# A nanobody against a Holdemanella DUF3168 protein, one side chain at a time

An aspartate near the end of a helix sat at the centre of this site on the DUF3168 domain-containing protein from Holdemanella. Two of the starting nanobody's three binding loops, CDR1 and CDR3, converged on it.

Target sequence: MISESIYELLGQALDKKYDTYYLDQAPDDADCPYIQMYSIYDSPSQFKDCESGSFNLDVHVWHYRLDKRKEVANIMDDILRIAKQLKIEGHSVMCLCDGRRILVDNSTSTTYLHGVITLNFKYI

Starting nanobody: QVQLVESGGGLVQAGGSLRLSCAASGFTLSPKYNAWYRQAPGKEREWVAAIKPRDGSTKYADSVKGRFTISRDNAKNTVYLQMNSLKPEDTAVYYCYVRGATNYWGQGTQVTVSA

This is the structural model for those sequences.
Amino acid sequence: MISESIYELLGQALDKKYDTYYLDQAPDDADCPYIQMYSIYDSPSQFKDCESGSFNLDVHVWHYRLDKRKEVANIMDDILRIAKQLKIEGHSVMCLCDGRRILVDNSTSTTYLHGVITLNFKYI
Amino acid sequence: QVQLVESGGGLVQAGGSLRLSCAASGFTLSPKYNAWYRQAPGKEREWVAAIKPRDGSTKYADSVKGRFTISRDNAKNTVYLQMNSLKPEDTAVYYCYVRGATNYWGQGTQVTVSA
């Protein structure tokens, strides 16, 4: 699956520069900031005889310091830049930002900044 | 490619000191959890010391507290273990470890402490 290859390549590339974890694998003692690779969700690609397609990928950034909104935004910018540079043998890949937001997360006893960037990948 | 290289091991008399180095290439150490482990002959690998990325806070195994110091030089992309007041029971292969989406291990460096 091209989407799985892109997911892994992005995670590996981010892991070279940031504290990065795959879905549900951040250890309990991970320090902020860290990146968490979240969901892949396909845009419907129904081309049976074609290796082309489109999918979305959510990438999360966590920080416990409320005064660090700019740092979270800069990390999300860098995630997009790195994602646009990914190469897959035998395919042309394009990445756009489909949305981004920074939220305050109060769901636990610790308040976090929570950045979410949604990447859209198209490949042929 | 991605690599961790330990150095600084060797033979030392009990009570002596050594400083181990772990240089990283192909990735940046400073945003990640860094640790030293050791493995004595016939034993399982055991955790020795760690340094956290955010505040640089350190933790140590009880057997080395007060004698060993972990530190990091971000400009050199290198983590260190200063080992003082060495004992024969500190004899082991010492491994550098970096946590992340990919866990990185060094090849190890031998430390031998003679009585």
């Amino acid at each position: 699956m091209i989407s799985e290859s892109i997911y892994e390549l992005l995670g590996q590339a981010l892991d070279k520069k940031y504290d990065t974890y795959y879905l549900d694998q951040a250890p309990d003692d991970a320090d902020c900031p860290y990146i968490q690779m979240y969901s892949i969700y396909d845009s419907p690609s129904q081309f049976k005889d074609c290796e082309s397609g489109s999918f979305n990928l959510d990438v999360h950034v966590w920080h416990y310091r409320l005064d660090k909104r700019k740092e979270v935004a800069n990390i999300m910018d860098d995630i997009l830049r790195i994602a646009k540079q990914l190469k897959i043998e035998g395919h042309s890949v394009m990445c756009l930002c489909d949305g981004r937001r920074i939220l305050v997360d109060n769901s636990t006893s610790t308040t976090y900044l929570h950045g979410v960037i949604t990447l859209n990948f198209k490949y042929i | 490619q991605v690599q961790l290289v330990e150095s600084g091991g060797g033979l030392v008399q009990a009570g002596g000191s050594l400083r181990l180095s772990c240089a990283a290439s192909g990735f940046t150490l400073s945003p990640k959890y860094n640790a030293w482990y050791r493995q004595a002959p016939g034993k399982e690998r055991e955790w020795v010391a760690a340094i956290k990325p955010r505040d640089g806070s350190t933790k140590y195994a009880d057997s080395v507290k007060g004698r060993f110091t972990i530190s990091r030089d971000n400009a050199k992309n290198t983590v260190y273990l200063q080992m003082n007041s060495l004992k024969p029971e500190d004899t082991a292969v010492y491994y550098c470890y970096v946590r992340g989406a990919t866990n990185y291990w060094g090849q190890g460096t031998q430390v031998t402490v003679s009585a």

All structures and changes in binding described here were computed by a model, and none was measured. Residues are numbered sequentially along each chain, without an antibody numbering scheme.

That aspartate, the target's Asp15, lay just ahead of a long loop carrying Tyr18, Thr20, Tyr21, Asp29 and Asp31. CDR1 met the junction of helix and loop, CDR3 reached from Asp15 to Asp29, and CDR2 lay beside Asp31. Each candidate carried one replacement in the nanobody and was compared with the current lead, the best design up to that point.

## The contacts of CDR2 and CDR1

Pro53Gly removed a CDR2 proline that rested against the target's Asp31. Predicted binding improved, and the candidate became the current lead. Gly53 hardly reached Asp31, but the neighbouring binder residue, Lys52, gained a hydrogen bond to the backbone of the target's Asp29. Proline restricts a backbone and glycine frees it, so the loop may have relaxed enough to make that bond.

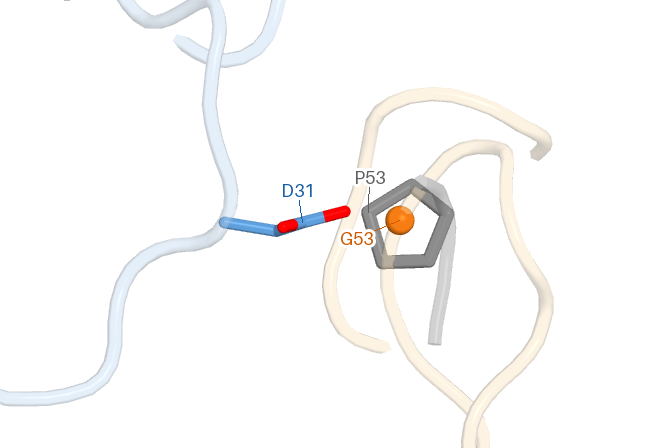
Pro53Gly beside the target's Asp31, with the old side chain in gray, the new residue in orange and the target's residues in blue. Only one of the repeated predictions is pictured each time, with dashes for its possible hydrogen bonds; the text follows the consensus of the predictions, so the two can differ.

In CDR1, Phe27Glu replaced a ring that lay against the target's Lys16. This candidate ranked far worse, and the model could not place it reliably on the target. Glutamate might seem a natural partner for lysine, but much of a lysine side chain is hydrocarbon. The ring probably covered that surface in a way that an exposed charge pair could not make up for.

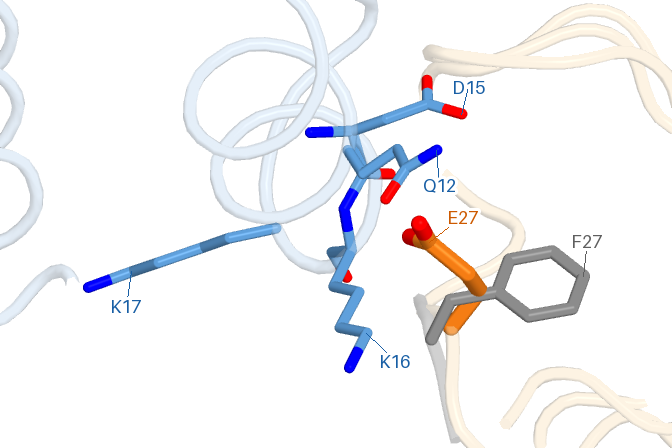
Phe27Glu laid onto the current lead's pose, near the target's Gln12, Asp15, Lys16 and Lys17.

Lys32Gly took away a CDR1 side chain that formed a salt bridge with the target's Asp15, hydrogen-bonded to the backbone of Asp15 and Tyr18, and lay against Asp15 and Asp19. Predicted binding was sharply reduced, and no dependable complex emerged. Backbone carbonyls at the end of a helix often lack partners, and the lysine's charged tip had probably served them and the nearby acid at once.

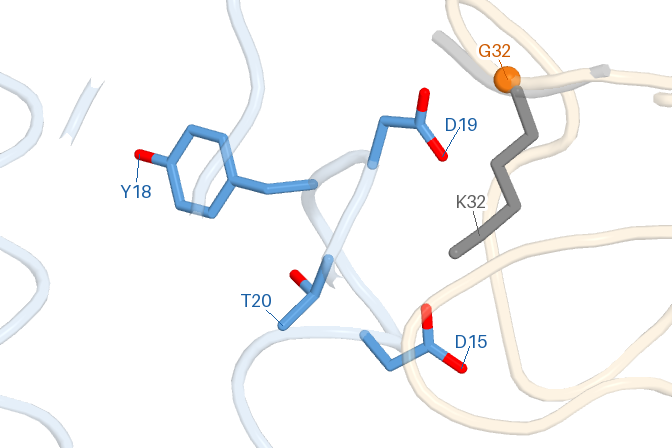
Lys32Gly superimposed on the current lead's pose, with the target's Asp15, Tyr18, Asp19 and Thr20.

## Along the target's loop from Tyr18 to Asp29

Ala101Asn changed a small CDR3 residue that touched the target's Asp15, Thr20 and Tyr22, while its backbone hydrogen-bonded to Asp15, Gln25 and the backbone of Thr20. The candidate ranked worse. Its placement was uncertain, so no new contacts could be read, but a polar amide may have been costly to bury there without suitable partners.

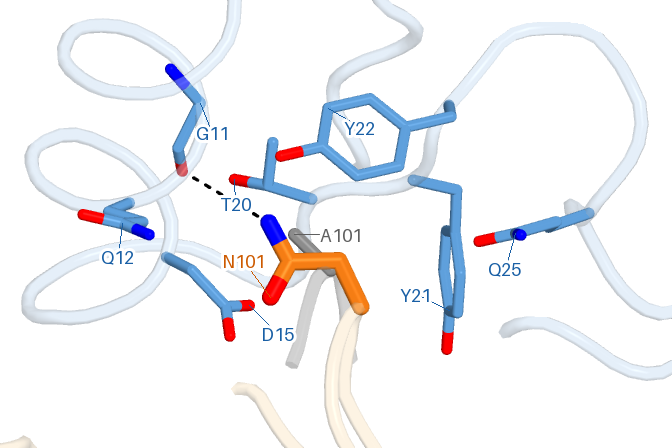
Ala101Asn among target residues including Asp15, Thr20, Tyr22 and Gln25.

The binder's Pro31 leaned on the target's Tyr18, and Pro31Met exchanged it for a longer, flexible side chain. By the model, this candidate was much less likely to bind, and its position on the target was unresolved. Methionine kept the position nonpolar, which suggested that proline had contributed a compact shape or a backbone restraint, perhaps one that positioned the adjacent Lys32.

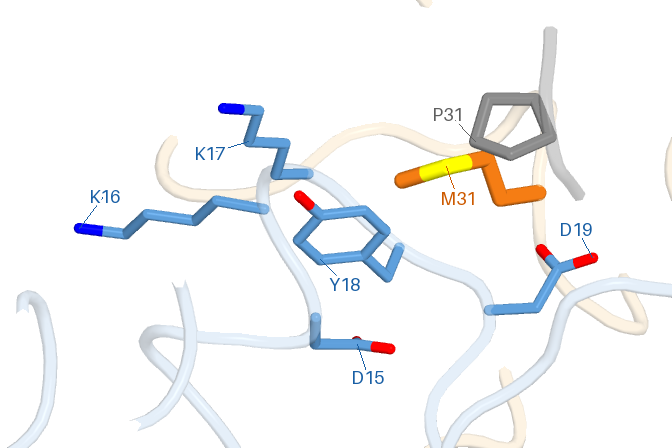
Pro31Met beside the target's stretch from Asp15 to Asp19.

Arg99Gln altered a CDR3 arginine that formed a salt bridge with the target's Asp29, hydrogen-bonded to Tyr21 and lay along Tyr21 and Pro27. The result ranked far below the current lead, with no trustworthy bound arrangement. Glutamine can still donate hydrogen bonds, but it is shorter and neutral, so the loss of reach and charge was the likely cause.

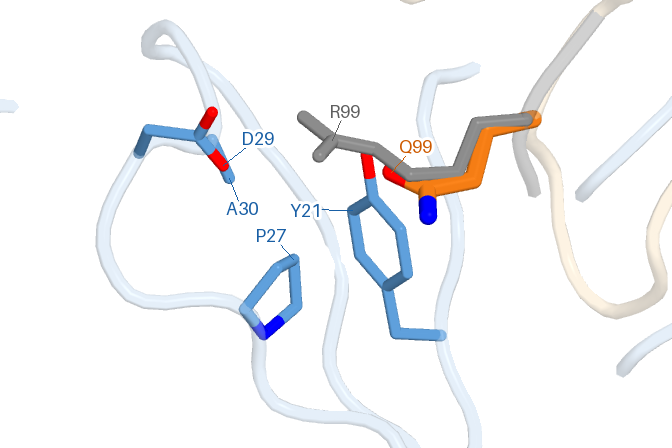
Arg99Gln laid onto the current lead's pose, facing the target's Tyr21, Pro27, Asp29 and Ala30.

Lys32His put an imidazole ring in place of the lysine that engaged the target's Asp15 and the backbone of Tyr18. Predicted binding fell steeply, and the model settled on no clear complex. Histidine is mostly uncharged near neutral pH and has less reach than lysine, so it was probably a poor substitute for both the salt bridge and the backbone bonds.

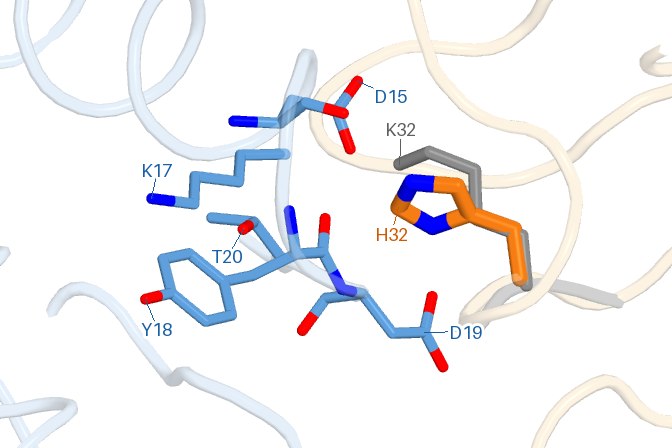
Lys32His overlaid on the current lead's pose, near target residues including Asp15, Tyr18 and Asp19.

With Lys32Phe, the same lysine, which also rested against the target's Asp15 and Asp19, gave way to a hydrophobic ring. The candidate was predicted to bind far worse and could not be placed with confidence. A phenyl ring offers surface for packing, but it has neither the charge nor the hydrogen-bond donor that this acidic spot appeared to favor.

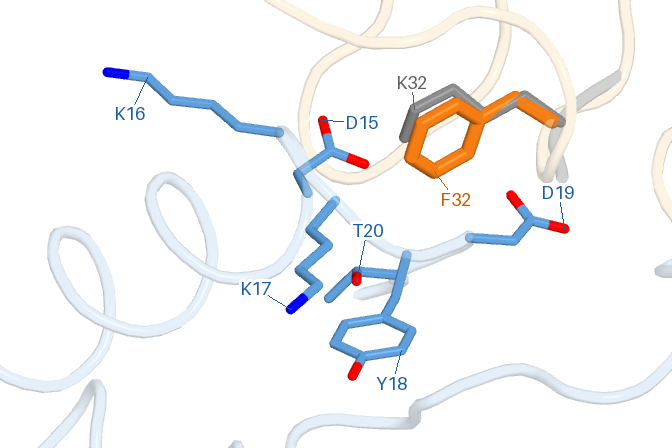
Lys32Phe laid onto the current lead's pose, alongside the target's residues Asp15 through Thr20.

## CDR3 between the helix and the loop

Ala101Phe placed a large ring where the binder's alanine had touched the target's Asp15, Thr20 and Tyr22. This candidate ranked better and became the current lead, now carrying Gly53 and Phe101. The phenylalanine kept those contacts and added Tyr7, Glu8, Gly11 and Gln12 on the target's helix, Tyr21 in the loop and Met37 on a strand. Its backbone still bonded to Asp15 and Thr20, though no longer to Gln25.

The ring appeared to fill a hollow between helix and loop that alanine had left largely empty. A glycine on a helix face, like the target's Gly11, often leaves room for just such a flat side chain.

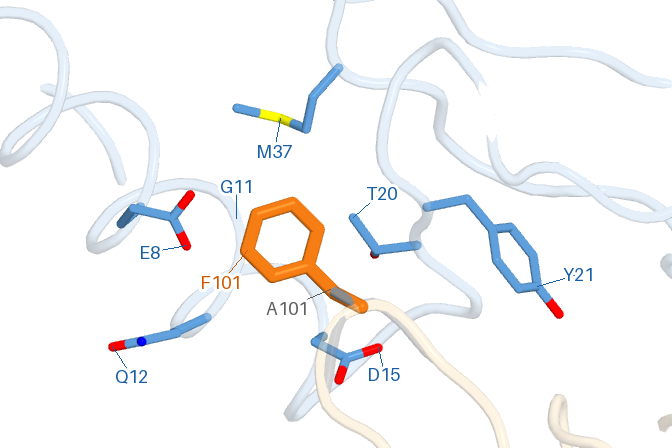
Ala101Phe with the target's Glu8, Gly11, Gln12, Asp15, Thr20, Tyr21 and Met37.

Phe101His then exchanged that ring, with its contacts from the target's Tyr7 to Met37, for another aromatic one. Predicted binding was greatly reduced, and the model gave no reliable pose. Histidine is smaller and carries nitrogens that need partners when buried, so the hollow seemed to call for nonpolar bulk as well as flatness.

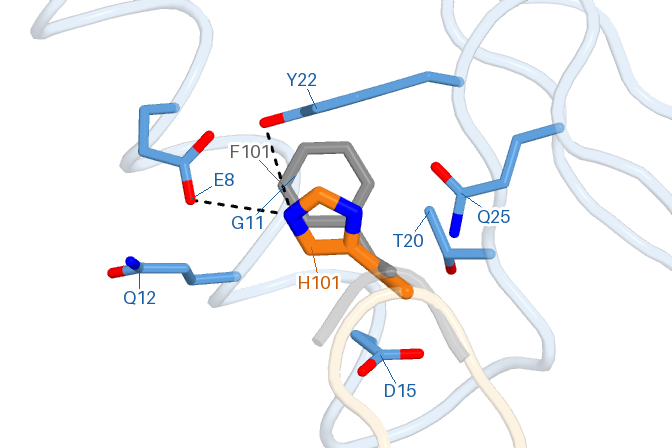
Phe101His among target residues including Gly11, Gln12, Asp15, Thr20 and Tyr22.

Arg99Gln came up again, this time alongside Phe101, in a design where the arginine touched the target's Pro27 and paired with Asp29. Once more it ranked far worse and left the complex ill defined. The added packing at position 101 apparently could not compensate for losing the arginine.

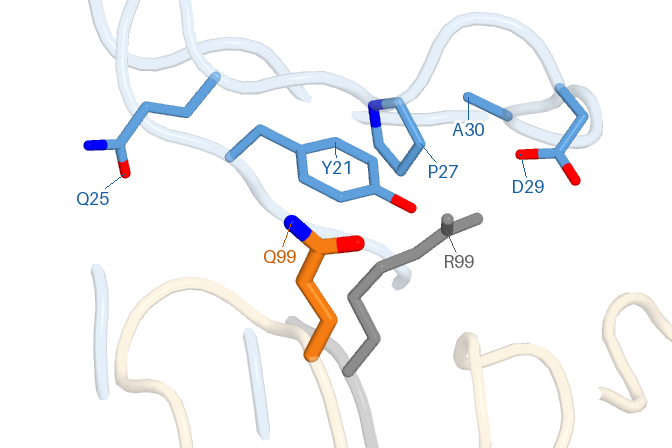
Arg99Gln near the target's Tyr21, Gln25, Pro27, Asp29 and Ala30.

## CDR1 at the end of the helix

Lys32Asn substituted a neutral amide for the amine that bonded to the target's Asp15 and Tyr18. The model judged this candidate much less likely to bind and found no convincing placement for it. Asparagine can donate hydrogen bonds to a backbone, but it was probably too short to do so here, and it could not form the salt bridge.

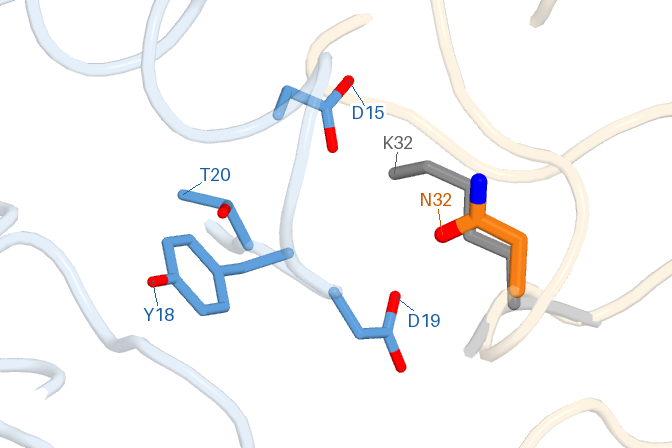
Lys32Asn superimposed on the current lead's pose, with the target's Asp15, Tyr18, Asp19 and Thr20.

Phe27Tyr added a hydroxyl to the binder's ring that lay against the target's Lys16. Predicted binding was reduced. Tyr27 still rested on Lys16, so the contacts did not explain the difference. The setback was milder than the earlier one with glutamate, consistent with a preference for a nonpolar ring.

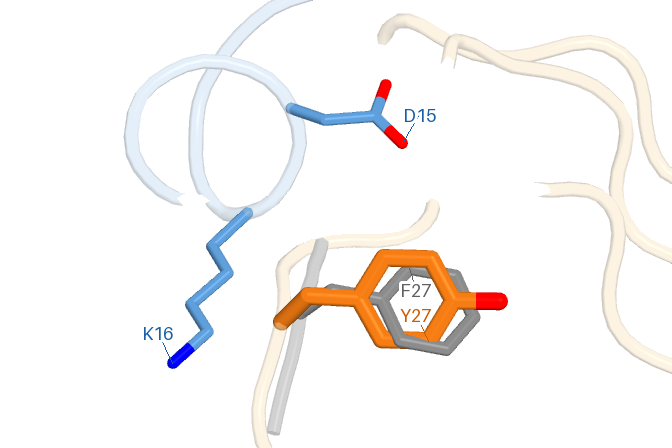
Phe27Tyr beside the target's Asp15 and Lys16.

Lys32Arg put a different positive group at the position that paired with the target's Asp15 and bonded to the backbone of Asp15 and Tyr18. The candidate ranked far worse. Arg32 nevertheless kept the lysine's contacts and added a salt bridge to Asp19, while the binder's Tyr104 gained a hydrogen bond to Asp15.

The losses lay elsewhere in the nanobody. Thr28 lost its backbone hydrogen bond with the target's Lys16, Pro31 came away from Tyr18, and Lys52 lost its bond to the backbone of Asp29. The bulkier arginine may have fitted only by shifting the binder, which illustrates why a replacement has to be judged across the whole interface.

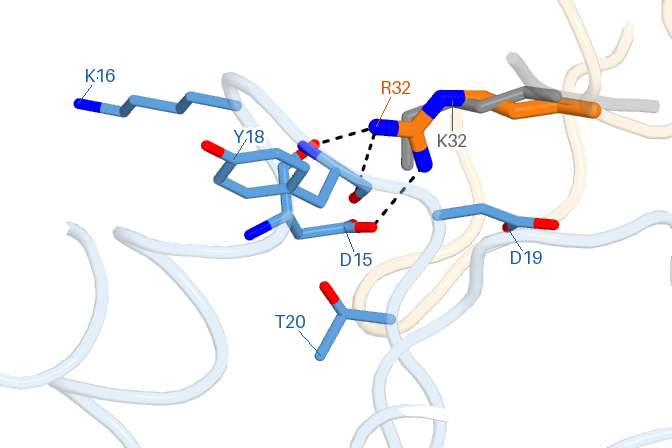
Lys32Arg with the target's Asp15, Lys16, Tyr18, Asp19 and Thr20.

## Around the target's Asp15 and Asp29

Phe101Thr set a short, branched side chain where the CDR3 ring had contacted the target's helix, loop and Met37. Predicted binding dropped a long way, and the bound position became uncertain. Threonine probably left most of the hollow empty while bringing a hydroxyl into it, in keeping with the results for asparagine and histidine.

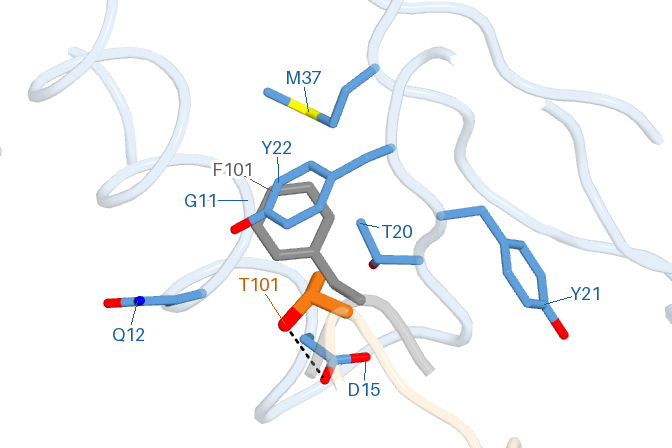
Phe101Thr among target residues including Gly11, Asp15, Thr20, Tyr22 and Met37.

Arg99Val swapped the arginine that met the target's Pro27 and Asp29 for a compact hydrophobic residue. This candidate was predicted to bind much worse, and no firm pose was found. Valine could in principle pack against a proline, but like glutamine it lacked the length and charge to pair with Asp29, the likeliest reason that both fared poorly.

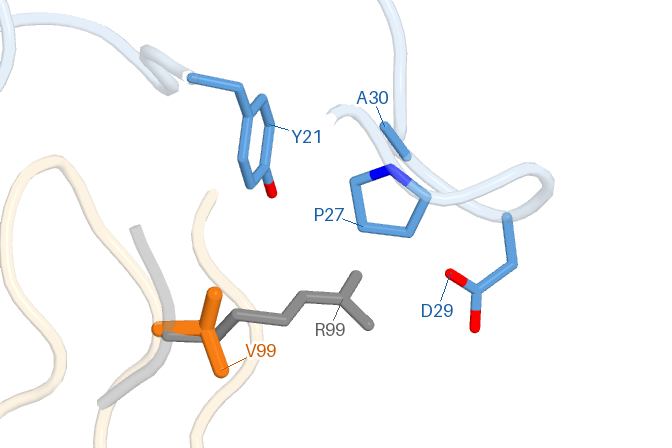
Arg99Val overlaid on the current lead's pose, facing the target's Tyr21, Pro27, Asp29 and Ala30.

Lys32Leu introduced a branched hydrocarbon where the lysine had lain against the target's Asp15 and Asp19 and bonded to the nearby backbone. It ranked far below the current lead, without a credible complex. Leucine can mimic the nonpolar stem of lysine but not its tip, which again pointed to a precisely placed amine as the useful feature.

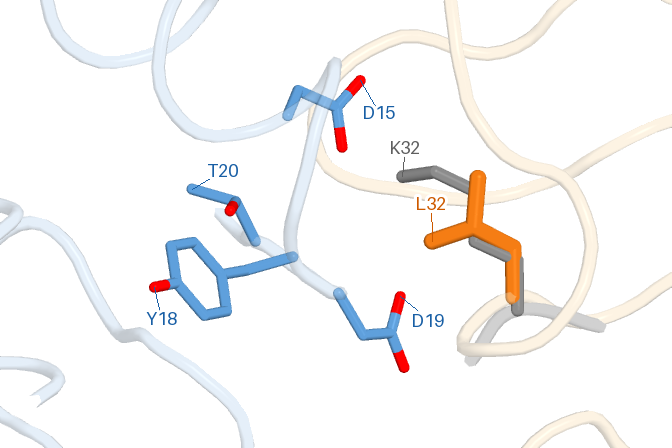
Lys32Leu laid onto the current lead's pose, with the target's Asp15, Tyr18, Asp19 and Thr20.

Tyr104Lys replaced a CDR3 tyrosine that had hydrogen-bonded to the target's Asp15 in the starting design but only grazed it in the current lead. Predicted binding improved, and the replacement was kept. Lys104 formed a salt bridge with Asp15 while Lys32 retained its own. The gain probably came from turning a marginal contact into a charge pair, using a side chain flexible enough to reach the acid.

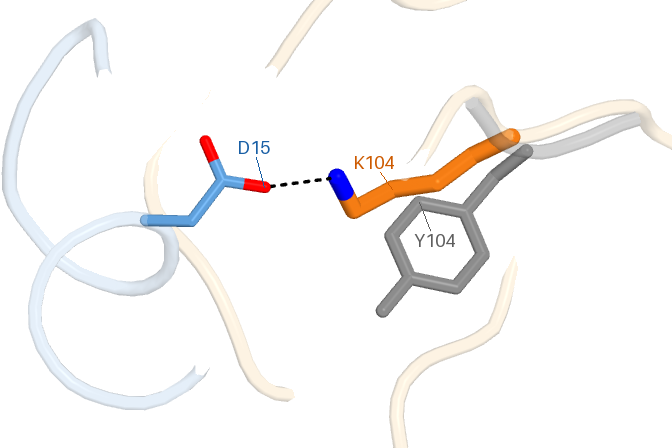
Tyr104Lys beside the target's Asp15.

## The whole interface

The best design of the series combined Pro53Gly, Ala101Phe and Tyr104Lys. It ranked far better than the starting nanobody, and its interface was predicted with confidence.

Final nanobody: QVQLVESGGGLVQAGGSLRLSCAASGFTLSPKYNAWYRQAPGKEREWVAAIKGRDGSTKYADSVKGRFTISRDNAKNTVYLQMNSLKPEDTAVYYCYVRGFTNKWGQGTQVTVSA

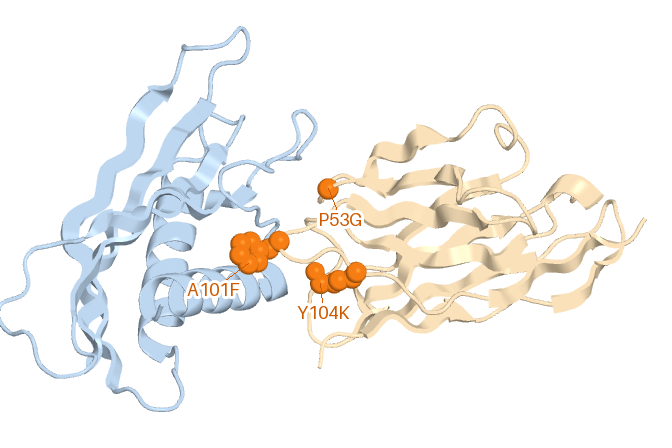
The whole final complex, with the target in pale blue, the binder in pale orange and the side chains that differ from the start as orange spheres.

The predictions favored a binder that met the target's acids with well-placed positive charges and filled the hollow beside its helix. That meant lysines at binder positions 32 and 104 for Asp15, arginine at 99 to reach past Pro27 to Asp29, and phenylalanine at 101 between the helix, the loop and Met37. Around this core, the model preferred phenylalanine at 27 against the target's Lys16, proline over methionine at 31, and glycine over proline at 53. Backbone hydrogen bonds from the binder's Thr28, Phe101 and Thr102 further tied its loops to the target's Lys16, Asp15 and Thr20.

The choices to avoid, by the same predictions, were small or polar side chains at 101, shorter neutral ones at 99, and an acid or an added hydroxyl at 27. Position 32 accepted none of the alternatives tried, including arginine, so the model appeared to favor the size and shape of lysine there as well as its charge.